# Substitutions in a minibinder against a Vibrionales orphan protein

The target was an orphan protein from Vibrionales, possibly a single domain of it.

Target sequence: MKRRKDIFNAFFKAQDRFQLAAPSGFEPDVIHDYIHWGMVLSSSYEHEAEDENLLLCELFLRQVYFHLLEAIQDPTRTRTFRRVCLDSVHTPLFCLKRYYYQFEHGDVKFLQLQQQLRLIQTFLD

Starting minibinder: SNLTKEEIEELLEEVDEGFELIEESAEIAKEYAFDPENSPTFQEVAAEHRVDLEELRKKLEAM

A model of the two together, with the target as the first chain:
């Protein structure tokens, strides 16, 4: 569908910008844009959506989450970029919680994902 | 368990639909220039779903 294609294009453009060196002063714009399009794409596949596909819903939530975790730990990123990623990671994490808690034993999977962030925060002090 | 024959048959159909969803998701990814074979996240998600589906199928077939 044409609307779906536009969302995919926006998502991958935002992802590409996220993977590059963000211009100084534009770190929040790049990071929040990636999170935004990831959440839009993921929600287009959620339960009871017109084109429901829970596997893709899960996939895009996890991809955004892990890209943020990777960036937080990446010493080649500026301090500002890593800080904004850390401050913003709660958004995809909350969406992952909502996604997994709809399933029996989904709390176990969610807690495993949350623990990965907790370990990173422990190393940052 | 107290599942009827009809309920078991419906759940087996859902298992089959689950396997089809994994393949459909891979085709959607390829269509939008997202290569699932080179995506560790896609491979991990798909593998977890396959394990769950296989476990469910085995339980239903044993009933």
């Amino acid at each position: 569908m044409k609307r779906r294609k536009d969302i995919f294009n926006a998502f991958f453009k935002a992802q590409d910008r996220f993977q590059l060196a963000a211009p100084s002063g534009f770190e929040p714009d790049v990071i929040h844009d990636y999170i935004h399009w990831g959440m839009v794409l993921s929600s287009s596949y959620e339960h009871e959506a017109e084109d429901e596909n829970l596997l893709l819903c899960e996939l895009f939530l996890r991809q955004v989450y892990f890209h943020l975790l990777e960036a937080i730990q990446d010493p080649t990123r500026t301090r500002t970029f890593r800080r904004v990623c850390l401050d913003s990671v709660h958004t995809p994490l909350f969406c992952l919680k909502r996604y997994y808690y709809q399933f029996e034993h989904g709390d176990v999977k969610f807690l495993q994902l949350q623990q990965q962030l907790r370990l990173i925060q422990t190393f940052l002090d | 368990s107290n599942l009827t024959k009809e309920e078991i048959e419906e759940l087996l159909e859902e298992v089959d639909e689950g396997f089809e969803l994994i393949e459909e998701s891979a085709e959607i990814a390829k269509e939008y220039a997202f290569d699932p074979e080179n995506s560790p996240t896609f491979q991990e998600v798909a593998a977890e779903h396959r394990v769950d589906l296989e476990e469910l199928r085995k339980k239903l077939e044993a009933m």

All structures and outcomes were computed rather than measured, so every effect on binding is a prediction.

## L to K at position 21 and S to D at position 25

Both substitutions fell in the binder's first helix. L21 had rested against target N53, while S25 hydrogen-bonded to N53 and touched target L56.

The design ranked far lower than its parent, the starting sequence, and no reliable complex emerged. Charges may have been costly beside the target's leucines, though neither substitution could be blamed individually.

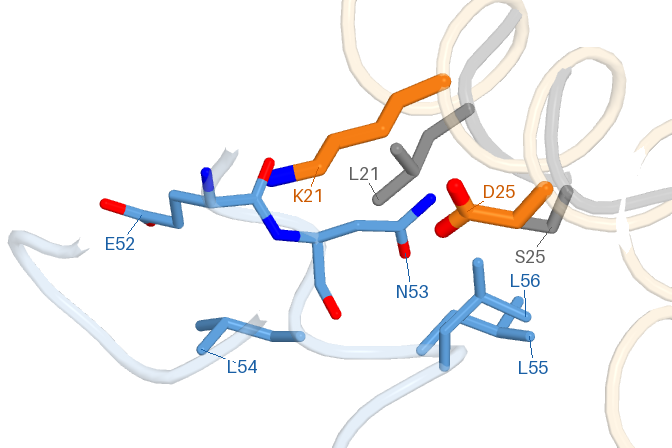
L to K at position 21 and S to D at position 25, overlaid on the parent's pose near target N53, L55 and L56, with old side chains gray, new ones orange and target residues blue. These views use one predicted model apiece and draw its polar contacts as dashes; the discussion ignores those that don't recur across predictions.

## I to L at position 28 and E to D at position 48

Binder I28, in the first helix, had touched target L56. E48, in the second, had formed salt bridges with target R62 and K109, close to the like-charged E58.

This pair ranked far lower, and its binding mode was uncertain. The shorter aspartate may have fallen short of the basic partners, or leucine's different branching may have fitted poorly.

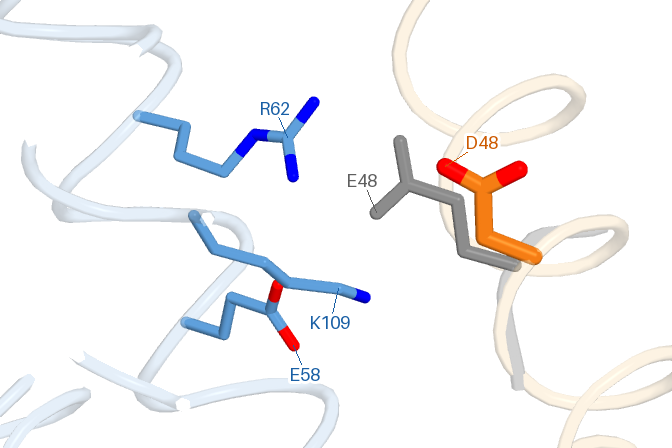
E to D at position 48, overlaid on the parent's pose beside target E58, R62 and K109.

## Y to E at position 32 and A to K at position 47

Late in the first helix, binder Y32 had lain against target R4, K5 and F8. A47, in the second helix, had no persistent target contact.

The design ranked higher and became the parent. E32 retained only F8, and K47 stayed clear of the target. Elsewhere, binder S25 gained contact with target L55, and binder F34 with F60. Closer seating on this hydrophobic surface may have helped, but neither substitution could be credited alone.

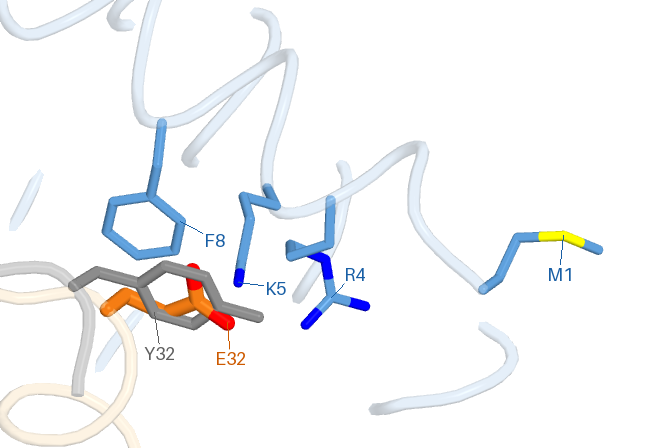
Y to E at position 32, with target R4, K5 and F8.

## F to M at position 34 and E to Q at position 44

From the loop between the helices, binder F34 had reached target F12, L59 and F60. E44, in the second helix, had paired with target R62.

The result ranked far below the parent, without a dependable pose. An aromatic ring and a salt-bridging charge had been removed together, and either loss could have been responsible.

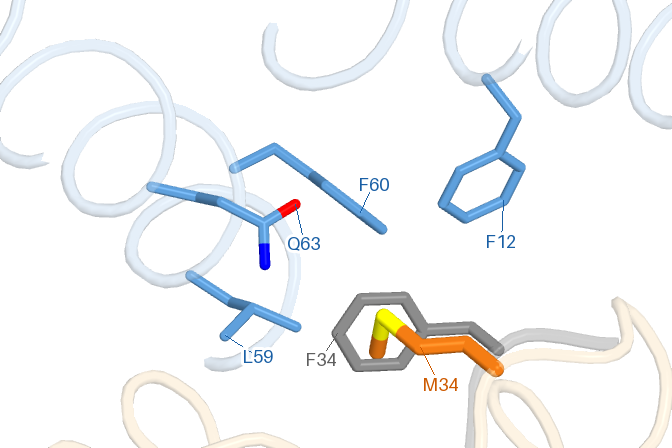
F to M at position 34, with target F12, L59, F60 and Q63.

## I to L at position 28 and F to M at position 42

Binder I28 had contacted target Y45 and L56, and F42, in the second helix, had covered target L55 and L59.

A far lower ranking followed, and the binder could not be placed with confidence. Both replacements were hydrophobic, suggesting that shape mattered. Leucine at position 28 was shared with an earlier design but was never tested alone.

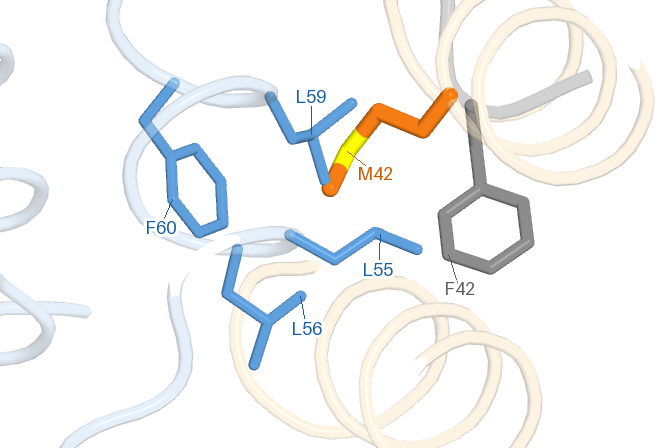
F to M at position 42, overlaid on the parent's pose near target L55 and L59.

## L to N at position 21

Asparagine replaced binder L21, which had only grazed target N53 and L55.

The design ranked far lower and yielded no trustworthy complex. Such light contacts did not explain the drop. This parent may have had little margin for losing a hydrophobic, helix-favoring residue.

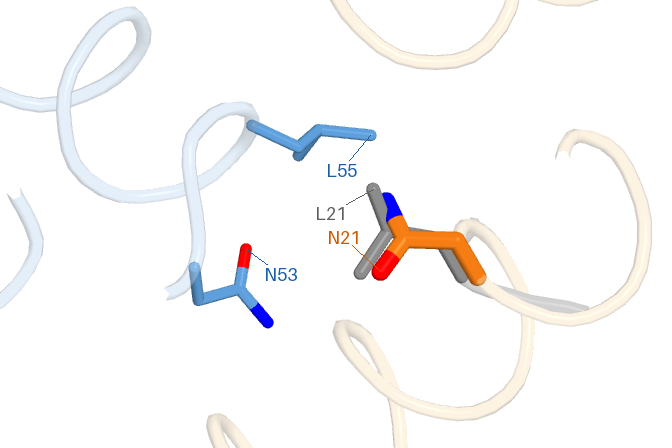
L to N at position 21, with target N53 and L55.

## A to L at position 29

Leucine replaced a small first-helix residue, binder A29, which had made no consistent contact with the target.

This design ranked far higher and was carried forward as the parent. L29 reached target L56, L59 and F60, while binder S25 lost its contact with L55. The larger side chain probably filled a gap, burying hydrophobic surface that alanine could not reach.

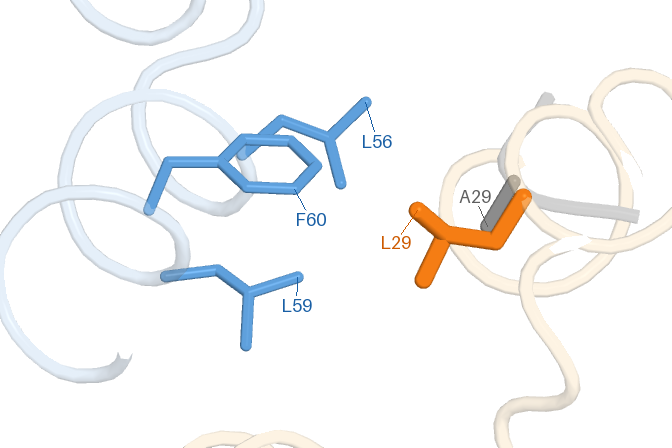
A to L at position 29, with target L56, L59 and F60.

## H to R at position 49

Binder H49, in the second helix, had touched target L55 and hydrogen-bonded to E58.

With arginine, the design ranked about level with the parent, which was kept. R49 still touched L55, formed a salt bridge with E58 and hydrogen-bonded to target Y99, and binder S25 regained L55. The cost of desolvating and ordering arginine may have offset its new bonds.

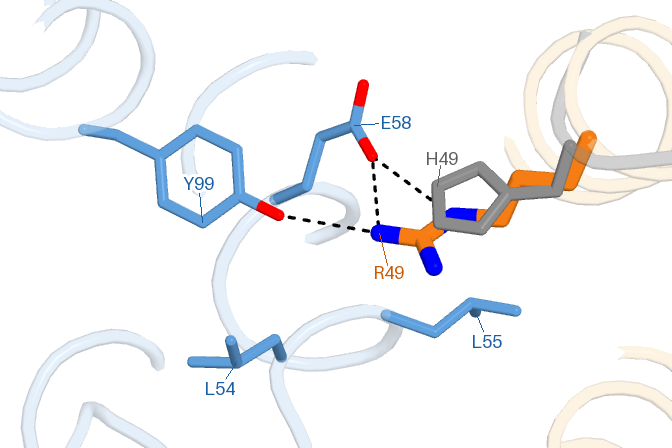
H to R at position 49, with target L55, E58 and Y99.

## E to A at position 20

This substitution removed a charge from the first helix, where binder E20 had no regular target partner.

The ranking hardly moved, and the parent stayed. A20 did not engage the target either, consistent with a position outside the interface.

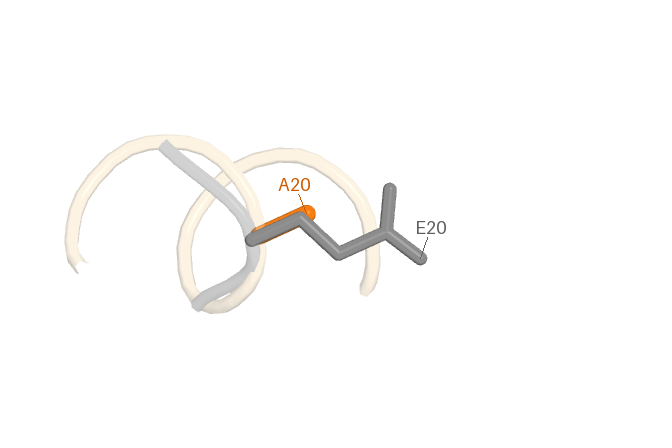
E to A at position 20, with no target residue near enough to be drawn.

## E to Y at position 32

The starting tyrosine returned in place of binder E32, which had touched target F8.

The design ranked about the same and was not adopted. Y32 again lay against target R4, K5 and F8. This broader contact apparently added little, at least with L29 present.

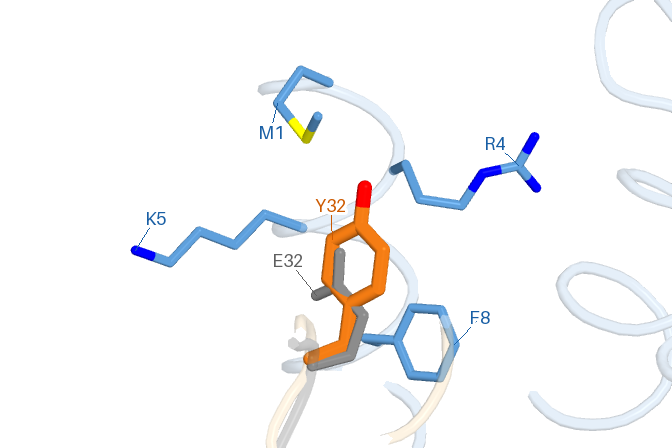
E to Y at position 32, with target R4, K5 and F8.

## E to Y at position 32 and H to R at position 49

These substitutions were next combined. In the parent, E32 had contacted target F8, and H49 had contacted target L55 and E58.

Together they left the ranking essentially unchanged, so the parent remained. Y32 added target R4 and K5, while R49 kept L55, paired with E58 and hydrogen-bonded to Y99. Neither position seemed to limit predicted binding.

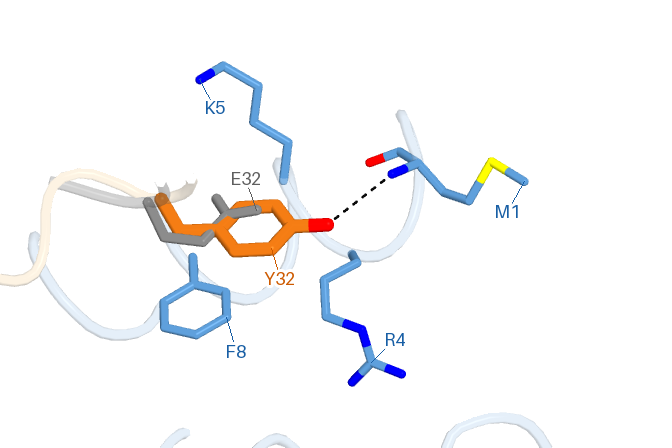
E to Y at position 32 in the combined design, with target R4, K5 and F8.

## V to K at position 45

Lysine replaced binder V45, which had sat in the second helix against target L55 and R62.

The design ranked far lower, with no well-defined binding mode. A long, positive side chain probably crowded a site suited to valine and repelled R62.

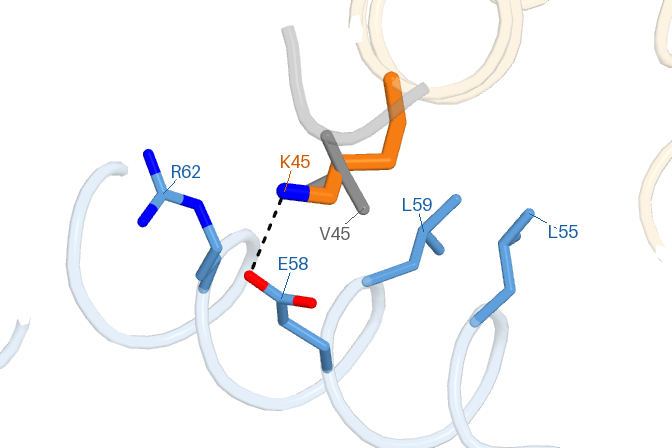
V to K at position 45, with target L55, E58, L59 and R62.

## T to S at position 41

Binder T41, in the second helix, had touched target L59, R62 and Q63 and hydrogen-bonded to Q63.

Serine ranked lower. It kept the hydrogen bond but lost the packing, and target L59 exchanged its contact with binder F34 for one with V45. Threonine's methyl group, and the compact fit it gave, therefore seemed to matter.

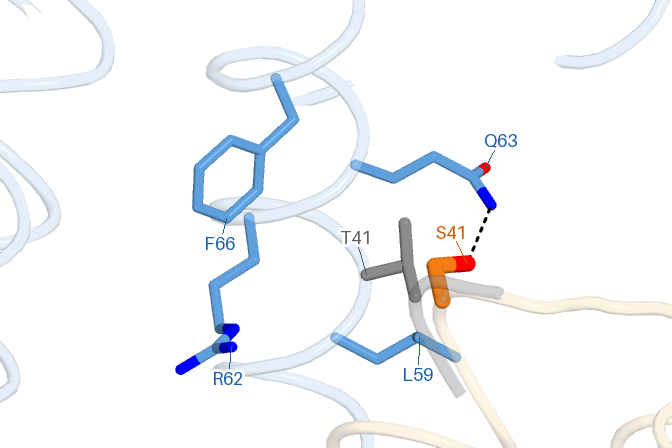
T to S at position 41, with target L59, R62 and Q63.

## E to Q at position 31 and F to Y at position 34

Binder E31, in the first helix, had no lasting target contact. Loop residue F34 had nestled against target F12, L59, F60 and Q63.

The pair ranked on a par with the parent and was not retained. Q31 brushed target K5, while Y34 kept F12, L59 and F60 and hydrogen-bonded to Q63. Preserving the six-membered ring probably preserved the fit.

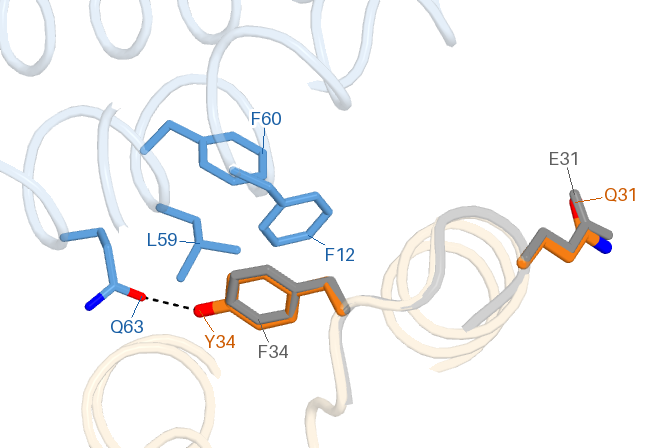
F to Y at position 34, from the design also carrying E to Q at position 31, with target F12, L59, F60 and Q63.

## V to R at position 45

Arginine was placed where binder V45 had met target L55 and R62.

This design ranked far below the parent, and its placement was unresolved. As with lysine, bulk and positive charge beside R62 were the likely causes, despite the nearby acidic target residue E58.

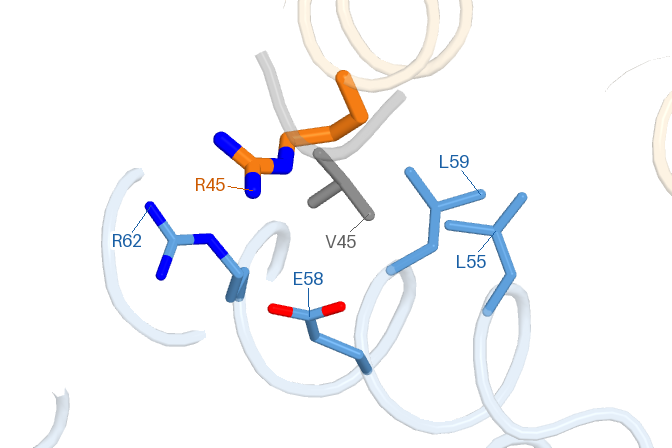
V to R at position 45, with target L55, E58, L59 and R62.

## F to W at position 34 and T to Q at position 41

Both substitutions enlarged binder residues. F34 had contacted target F12, L59, F60 and Q63, and T41 had contacted L59, R62 and Q63.

The combination ranked lower. W34 gained target F11 but lost L59. Q41 left L59 and Q63, hydrogen-bonding to R62 and touching target F66. Binder L29 also lost F60, and binder E44 lost its salt bridge to R62. Added bulk at either position may have displaced these neighbors.

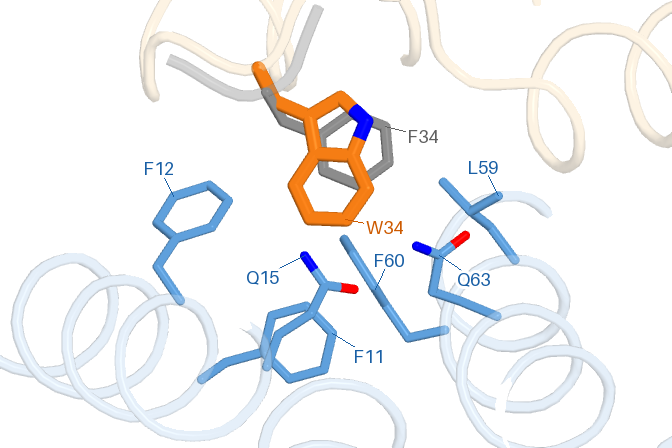
F to W at position 34, with target F11, F12, L59, F60 and Q63.

## L to N at position 21 and H to R at position 49

Binder L21 and H49 had both touched target L55, and H49 had also hydrogen-bonded to E58.

The design ranked about equal to the parent, which was kept. N21 hydrogen-bonded to target N53. R49 retained L55, paired with E58 and hydrogen-bonded to target Y99 and the L54 backbone. Asparagine's earlier penalty was absent, perhaps because L29 now secured the interface, although R49 may also have compensated.

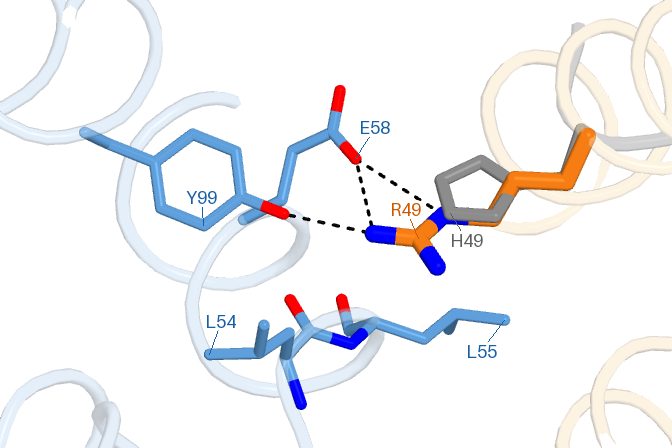
H to R at position 49, with target L54, L55, E58 and Y99.

## T to K at position 41

Lysine replaced binder T41, which had fitted against target L59 and R62 and hydrogen-bonded to Q63.

The substitution ranked lower. K41 touched target L59, Q63 and F66, but lost the hydrogen bond and brought positive charge near R62. Binder F34 also lost L59. These costs apparently outweighed new salt bridges from binder E31 and E32 to target R4.

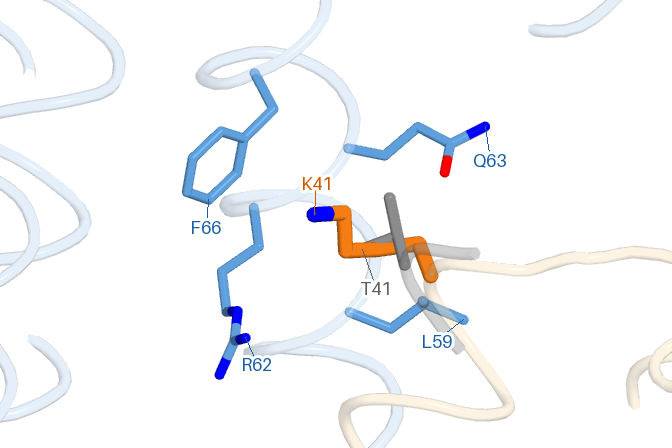
T to K at position 41, with target L59, R62, Q63 and F66.

## F to L at position 42

Leucine replaced binder F42, whose ring had spanned target L55 and L59.

The design ranked far lower. L42 reached only L59 and the binder shifted, with L21 losing target L55 and F34 losing L59 and F60. The ring probably set the binder's position in a way that a smaller aliphatic side chain could not.

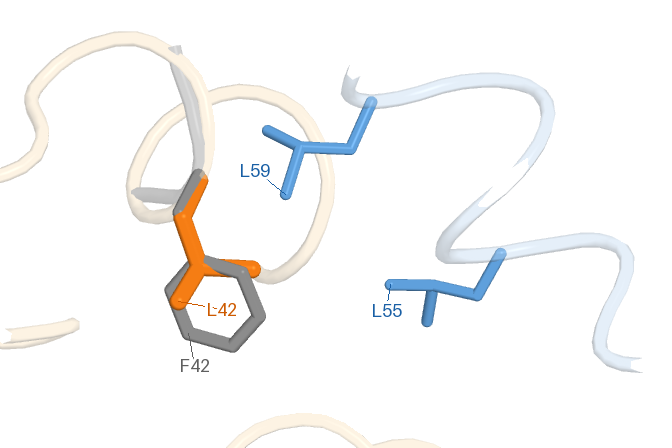
F to L at position 42, with target L55 and L59.

## The best design

The best design carried Y to E at position 32, A to K at position 47 and A to L at position 29. It ranked far higher than the start, with a confidently predicted interface.

Final sequence: SNLTKEEIEELLEEVDEGFELIEESAEILKEEAFDPENSPTFQEVAKEHRVDLEELRKKLEAM

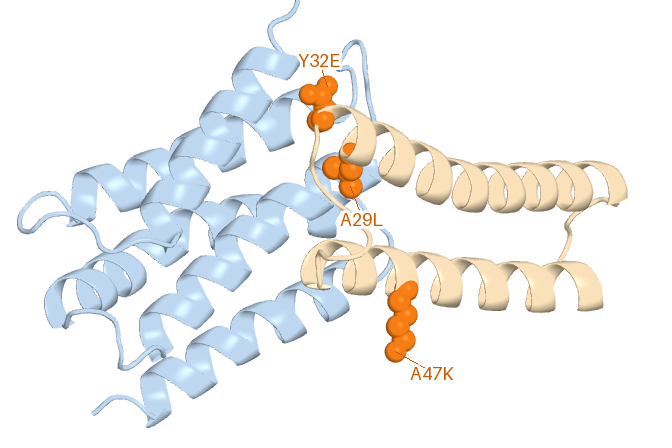
The final complex, with the target pale blue, the binder pale orange and side chains differing from the start as orange spheres.

## What the predictions favored

The predictions favored close hydrophobic coverage of target L55, L56, L59 and F60. On the binder, this meant leucine at position 29, phenylalanine at 42, compact valine at 45, and phenylalanine or tyrosine in the loop at 34, reaching target F12. Threonine suited position 41, combining packing with a hydrogen bond to target Q63.

Around this core, the best design kept binder S25 bonded to target N53, I28 against L56, E44 and E48 paired with R62, and E48 and D52 paired with K109. Their individual contributions were not isolated. With L29 present, binder positions 20, 32 and 49 tolerated the alternatives tried, but extra contacts at 32 and 49 brought no predicted gain.

The predictions argued against positive side chains at binder positions 41 and 45 beside target R62, against shrinking T41 or F42, and against enlarging F34 and T41 together.